# Designing a minibinder against a Bacillota GAF domain

The binder covers a patch made mostly of loops on a GAF domain-containing protein from Bacillota. Exposed phenylalanine rings lie among acidic side chains, with a short helix and a strand alongside.

Target: MNTLLKQYRALIENESDIIAIMSNTSAFIYENMKNLNWAGFYIMKDGELILGPFQGKVACYRINLDRGVCGYCARNKESIIVDDVHKFQDHIACDSASNSELVVPVIKNEKLFAVIDIDSFEFANFSEDDKKFIERVAENFAEKL

Starting binder, 63 residues: QAEYYKSLSPSQQKEQLETLKKALKSLREKYKNGRITKKQLKEWQQIVRERIRILKEVMRASQ

Modelled complex:
């Protein structure tokens, strides 16, 4: 975990283009966490979450803040692990292959920039350590904003 | 669920089947490691087994 976070910092250190950094952040997460079917960003824009750079299959273009795990994360500015997405209140399935999800807010200057959304085809794939790792990734990414 | 599987190519269907079989194995490991309860194990295994059944029927019907 500590070594992996050092690798992430090095990956993004000398790049300034936010789209490029988000693209490689998504790839880094997708490559280094187990059993993922999706990893990417949804960016806050005009009161809703808009699809950003990602790894995985096609996804919803827009997510309403009132719905889904991503909406919950955005509304509350709070990371969340969902062991079974089908039991989540207000769930909206963009990909029927997803069973568990980890969503982490990207906050800069107390304002939500985006959420990092990570899906697995396995139930209960994500641990508290996974959540903490992605929170550290989000913090390091946000320094580039 | 069946409509999603019908939308996949034959190679994607085979890949999905292997993913579902792996998921059954992973659920047992999660239970063994204390990550999930016995009730969760039984419930999720039932869901995954039913998805395997549906996917196999979709794959057979396309022959």
């Amino acid at each position: 975990m500590n070594t992996l976070l050092k690798q992430y910092r090095a990956l993004i250190e000398n790049e300034s283009d936010i789209i490029a950094i988000m693209s490689n952040t998504s790839a880094f997460i997708y490559e280094n966490m187990k059993n993922l079917n999706w990893a990417g960003f949804y960016i806050m824009k005009d009161g809703e979450l808009i699809l950003g750079p990602f790894q995985g299959k096609v996804a919803c273009y827009r997510i309403n803040l009132d719905r889904g795990v991503c909406g919950y994360c955005a509304r509350n500015k709070e990371s969340i692990i969902v062991d079974d997405v089908h039991k989540f209140q207000d769930h909206i399935a963009c990909d029927s292959a997803s069973n568990s999800e980890l969503v982490v807010p990207v906050i800069k200057n107390e304002k939500l920039f985006a959420v990092i959304d990570i899906d697995s085809f396995e139930f209960a794939n994500f641990s508290e350590d996974d959540k903490k790792f992605i929170e550290r990734v989000a913090e390091n990414f946000a320094e580039k904003l | 669920q069946a409509e999603y599987y019908k939308s996949l190519s034959p190679s994607q269907q085979k890949e999905q089947l292997e993913t579902l079989k792996k998921a059954l194995k992973s659920l047992r490991e999660k239970y063994k490691n204390g990550r999930i309860t016995k009730k969760q194990l039984k419930e999720w295994q039932q869901i995954v087994r039913e998805r395997i059944r549906i996917l196999k029927e979709v794959m057979r019907a396309s022959q």

Nothing here is measured: the structures are computed, and each mutation's effect is inferred from the modelled interface. Every mutant is compared with the reference, the best design so far, which begins as the starting binder.

## Y4T, K30A and W44F

In this binder, Y4T, K30A and W44F are predicted to reduce binding. In the reference, Tyr4 (helix 1) rests on target Ser96, while Lys30 (helix 2) pairs with target Glu122 and hydrogen-bonds to the Phe123 backbone. Trp44 (helix 3) lies against target Asp83, Asp84, Phe123 and Ala124, hydrogen-bonding to Asp84. The mutant cannot be placed reliably, so its contacts are unknown.

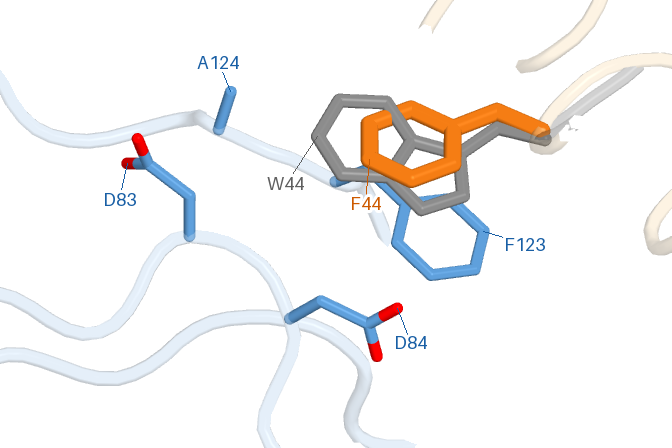
W44F, overlaid on the reference pose, with the old side chain gray, the new one orange and target Asp83, Asp84, Phe123 and Ala124 blue. In every panel, a dashed line is a polar contact in that particular model; the description keeps to bonds found in a majority of the models.

## Y4F and W44Y

With Y4F and W44Y in place, the binder is expected to underperform the reference, and its position is uncertain. Both sites stay aromatic, but tyrosine may not reproduce tryptophan's broad ring and hydrogen-bond geometry. The hydroxyl lost from position 4 could also matter.

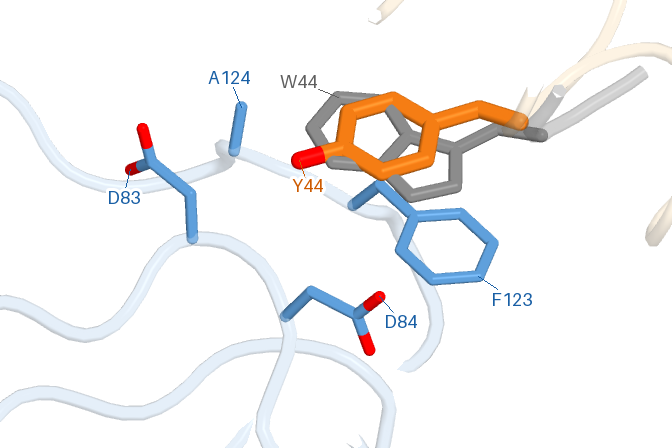
W44Y beside target Asp83, Asp84, Phe123 and Ala124.

## T19W, W44M and R51H

Variant T19W, W44M and R51H gives a predicted affinity loss. No dependable complex emerges. Tryptophan may crowd target Phe121, where Thr19 (helix 2) sat, and methionine lacks Trp44's hydrogen-bond donor. Histidine may be too short to reach target Asn99 as Arg51 (helix 3) does.

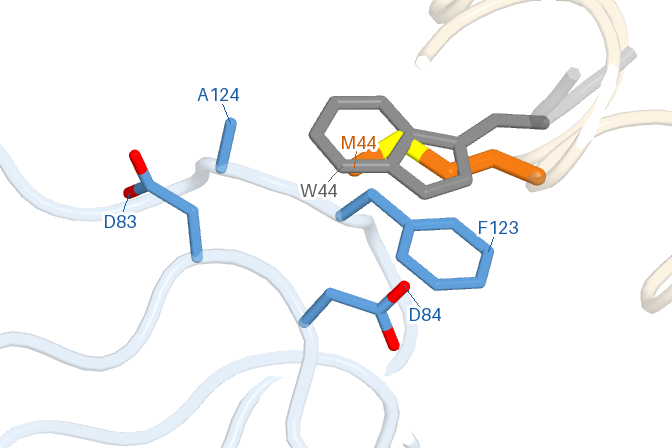
W44M near target Asp83, Asp84, Phe123 and Ala124.

## Q1E, L27M and I47Q

Q1E, L27M and I47Q make the binder bind much worse in the prediction, with no clear placement. In the reference, N-terminal Gln1 only grazes target Ser96, and Leu27 (helix 2) grazes target Phe123. Ile47 (helix 3) sits against that ring, which polar glutamine may suit less well.

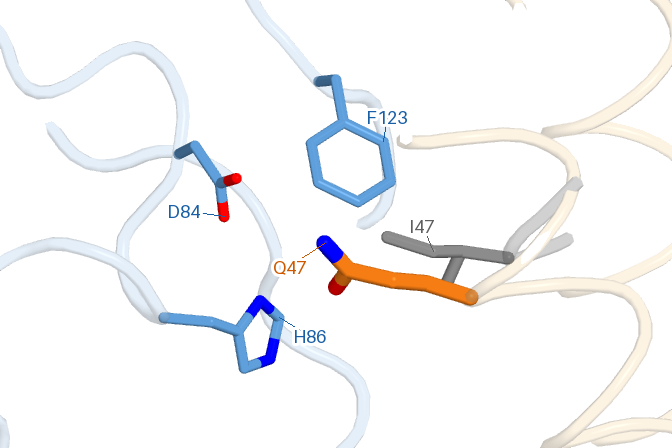
I47Q with target Asp84, His86 and Phe123.

## Q1F, L27Y and R51S

Under the Q1F, L27Y and R51S variant, interaction with the target is predicted to be strongly disfavoured. Its docking is unresolved. Large rings replace two lightly engaged binder residues, and serine probably cannot span Arg51's distance to target Asn99.

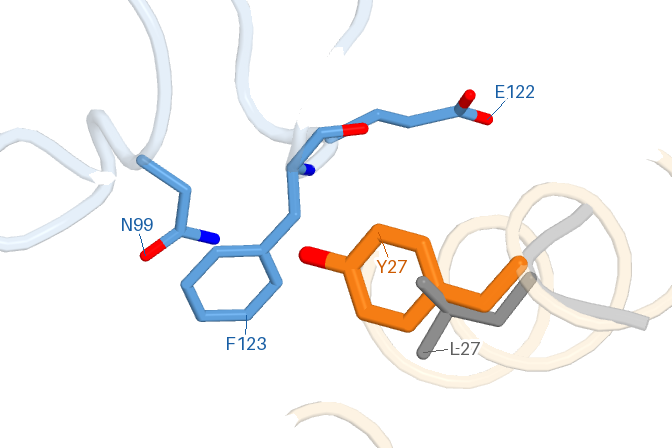
L27Y, overlaid on the reference pose, near target Asn99, Glu122 and Phe123.

## Q1L, S26I and W44Y

When Q1L, S26I and W44Y are applied, predicted contact with the target weakens sharply, leaving no trustworthy arrangement. Isoleucine cannot make the hydrogen bond from Ser26 (helix 2) to target Glu122. The drop exceeds that of the earlier W44Y mutant, hinting that the accompanying mutations matter.

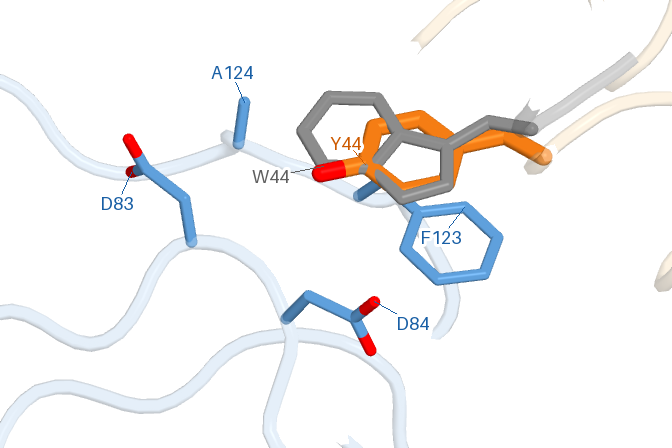
W44Y against target Asp83, Asp84, Phe123 and Ala124.

## L27N and K30E

In this binder, L27N and K30E greatly reduce predicted binding. The complex is poorly defined, but repulsion is plausible: an acid replaces the lysine that paired with target Glu122. Asparagine also removes a hydrophobic side chain near target Phe123.

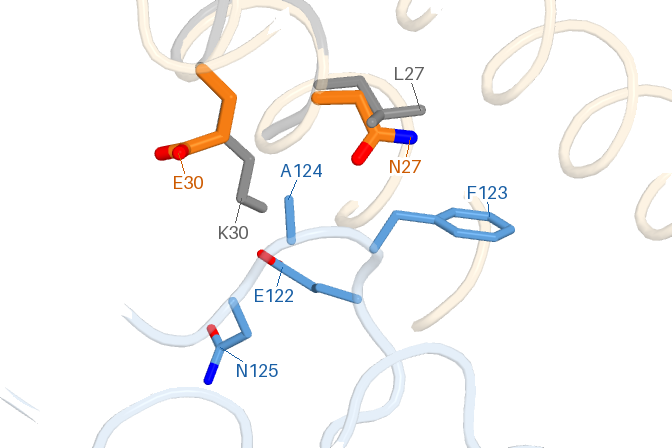
K30E and L27N, overlaid on the reference pose, with target Glu122, Phe123, Ala124 and Asn125.

## S26Y, R35H and W44Y

With S26Y, R35H and W44Y in place, the binder is expected to fall far below the reference, and it finds no settled position. Arg35, in a binder loop, forms a salt bridge with target Asp83 and hydrogen-bonds to the Phe126 backbone. Shorter, mostly neutral histidine may do neither, while the tyrosines could disrupt the bonds to target Glu122 and Asp84.

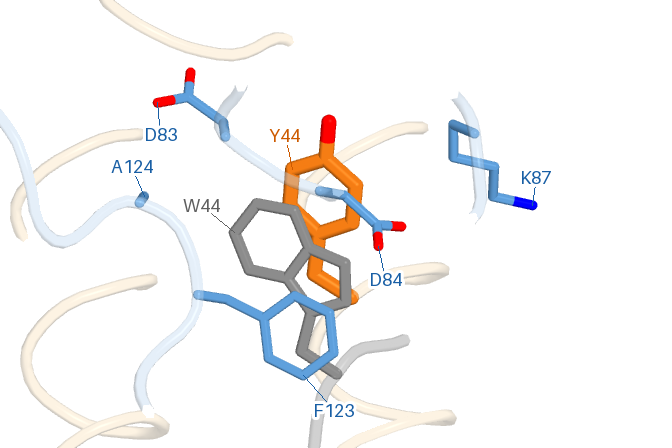
W44Y among target Asp83, Asp84, Lys87, Phe123 and Ala124.

## Y4Q and E43I

Variant Y4Q and E43I brings a predicted affinity loss, with uncertain geometry. Glu43 (helix 3) sits near the like charge of target Asp84 but pairs with target Lys87. Isoleucine gives up both repulsion and attraction, while glutamine removes the binder's ring from target Ser96.

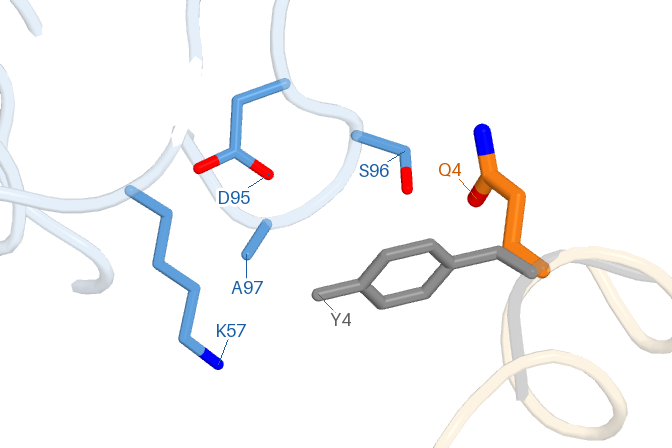
Y4Q, overlaid on the reference pose, near target Lys57, Asp95, Ser96 and Ala97.

## L27Q, E43G and R51E

L27Q, E43G and R51E make modelled binding much worse, and no credible pose results. Glutamine adds polarity near target Phe123. Glycine forfeits the salt bridge to target Lys87 and may loosen helix 3, while glutamate cannot replace arginine as a donor to target Asn99.

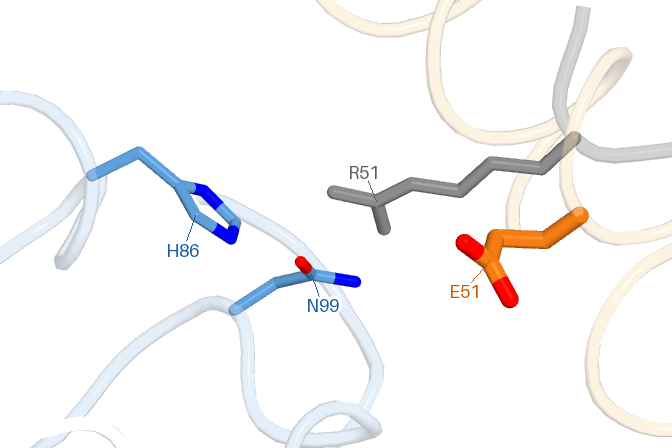
R51E beside target His86 and Asn99.

## K6R, Q16E and V48T

Under the K6R, Q16E and V48T variant, interaction is predicted to be favoured. Binder positions 6 (helix 1) and 16 (helix 2) make no lasting target contact before or after. Val48 (helix 3) lay against target Phe123, which threonine only brushes. These contacts do not explain the gain. All three mutations enter the reference.

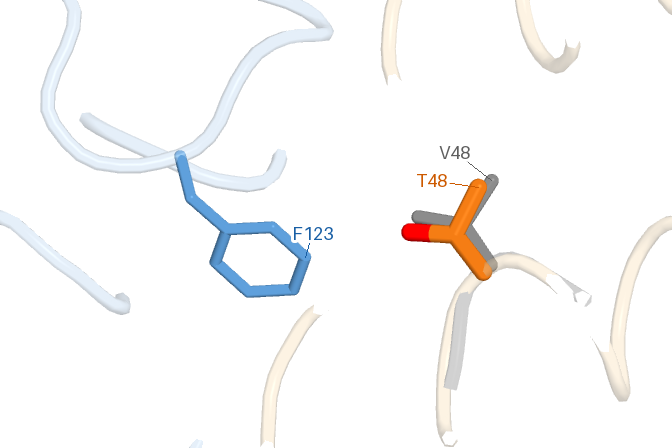
V48T next to target Phe123.

## T19E and A23V

When T19E and A23V are applied, predicted contact strengthens. Binder position 19 stays against target Phe121. Ala23 (helix 2) just skimmed target Glu122, whereas valine meets Phe121, Glu122 and Phe123, and binder Leu27 now settles onto Phe123. Valine plausibly fills space beside the rings, although its effect is not isolated. Both mutations are carried forward.

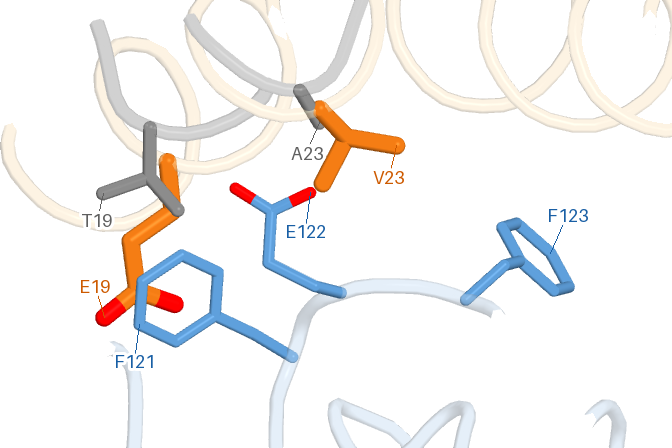
A23V and T19E with target Phe121, Glu122 and Phe123.

## S26Y and W44I

In this binder, S26Y and W44I sharply reduce computed binding, and the placement becomes unreliable. Tyrosine may be too large for Ser26's place beside target Glu122. Isoleucine offers neither Trp44's flat surface nor its bond to target Asp84.

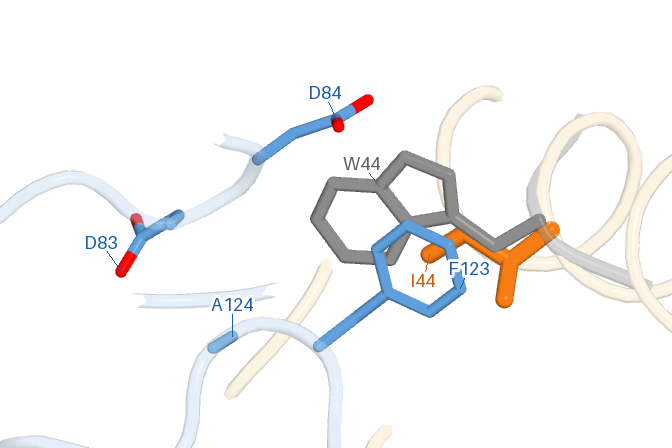
W44I, overlaid on the reference pose, near target Asp83, Asp84, Phe123 and Ala124.

## E19V and K22Q

With E19V and K22Q in place, the binder is predicted to outperform the reference. Valine keeps position 19 against target Phe121. Lys22 (helix 2) also lay on that ring, whereas glutamine only lightly meets target Glu122. Removing charged groups from beside an aromatic surface may help. This mutant becomes the reference.

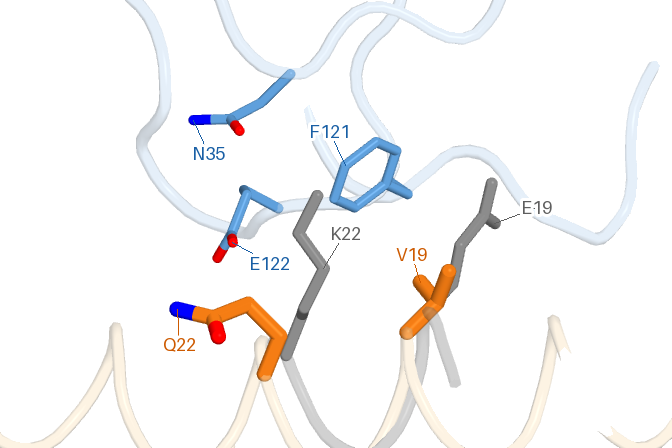
K22Q and E19V with target Asn35, Phe121 and Glu122.

## V23S and K30R

Variant V23S and K30R shows a large predicted affinity loss. Serine trades Val23's packing against target Phe121 and Phe123 for a hydrogen bond to Glu122. Binder Leu27 loses its hold on Phe123, while Ile47 regains one. Arginine keeps Lys30's contacts and adds hydrogen bonds to target Asn125 and the Ala124 backbone. The extra polar bonds apparently fail to repay the lost packing.

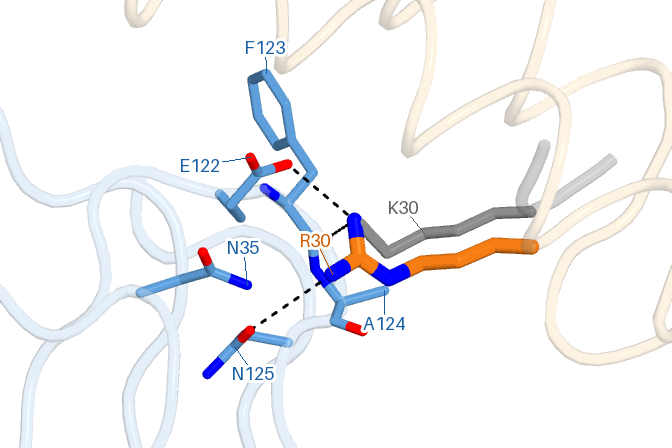
K30R with target Asn35, Glu122, Phe123, Ala124 and Asn125.

## V19T, V23A and T48V

V19T, V23A and T48V, all returns to starting residues, make predicted binding far worse. Thr19 still meets target Phe121, and Val48 recovers its contact with Phe123. But Ala23 reaches neither ring, and Leu27 again loses its packing. This supports a role for Val23, though other positions change too.

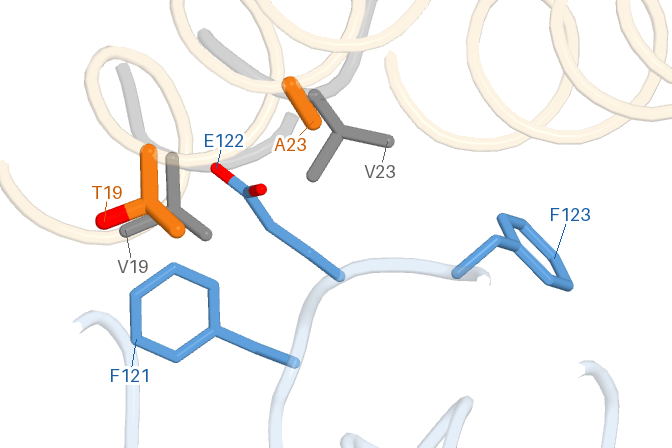
V23A and V19T facing target Phe121, Glu122 and Phe123.

## W44K, T48W and R51N

Under the W44K, T48W and R51N variant, modelled interaction is strongly disfavoured, with no well-defined complex. Lysine could complement the target's aspartates but lacks Trp44's ring. Tryptophan may crowd target Phe123, and asparagine may fall short of target His86 and Asn99, which Arg51 now hydrogen-bonds.

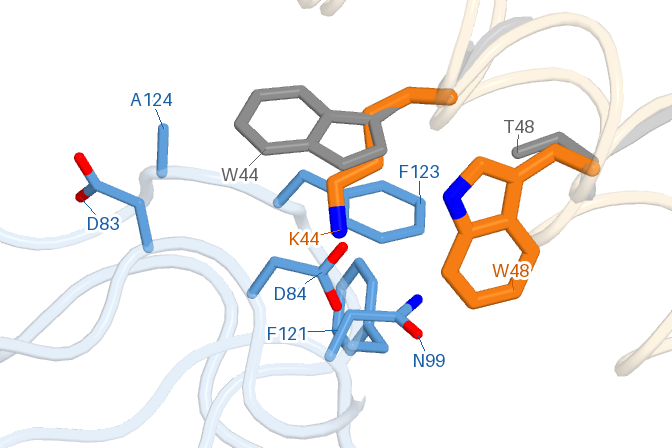
W44K and T48W, overlaid on the reference pose, with target Asp83, Asp84, Asn99, Phe121, Phe123 and Ala124.

## The final design

The best design is the E19V and K22Q mutant: QAEYYRSLSPSQQKEELEVLKQVLKSLREKYKNGRITKKQLKEWQQITRERIRILKEVMRASQ

Relative to the start, it carries K6R, Q16E, T19V, K22Q, A23V and V48T. Its interface is modelled with confidence, and its predicted binding is far better.

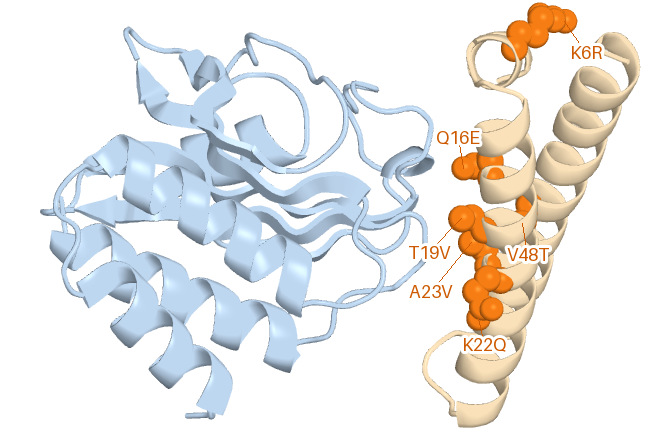
The final complex, with the target pale blue, the binder pale orange and side chains that differ from the start as orange spheres.

## What this target wants

The predictions favor hydrophobic side chains of moderate size against target Phe121 and Phe123, supplied by binder Val19, Val23 and Leu27. They also favor keeping Trp44, which combines broad packing with a hydrogen bond to target Asp84.

Around this core, the favored binder offers Ser26 and Lys30 to target Glu122, Arg35 to the Phe126 backbone, and Glu43 to Lys87. Its long Arg51 reaches target His86 and Asn99, and its Tyr4 ring covers Ser96.

Every mutant that replaces Trp44 or Arg51, enlarges position 26, puts an acid at 30, or swaps Val23 for a smaller residue is predicted to bind worse. Because mutations always come in groups, these are patterns rather than isolated effects. The predictions favor avoiding such changes, and especially not trading packing on the phenylalanines for extra hydrogen bonds.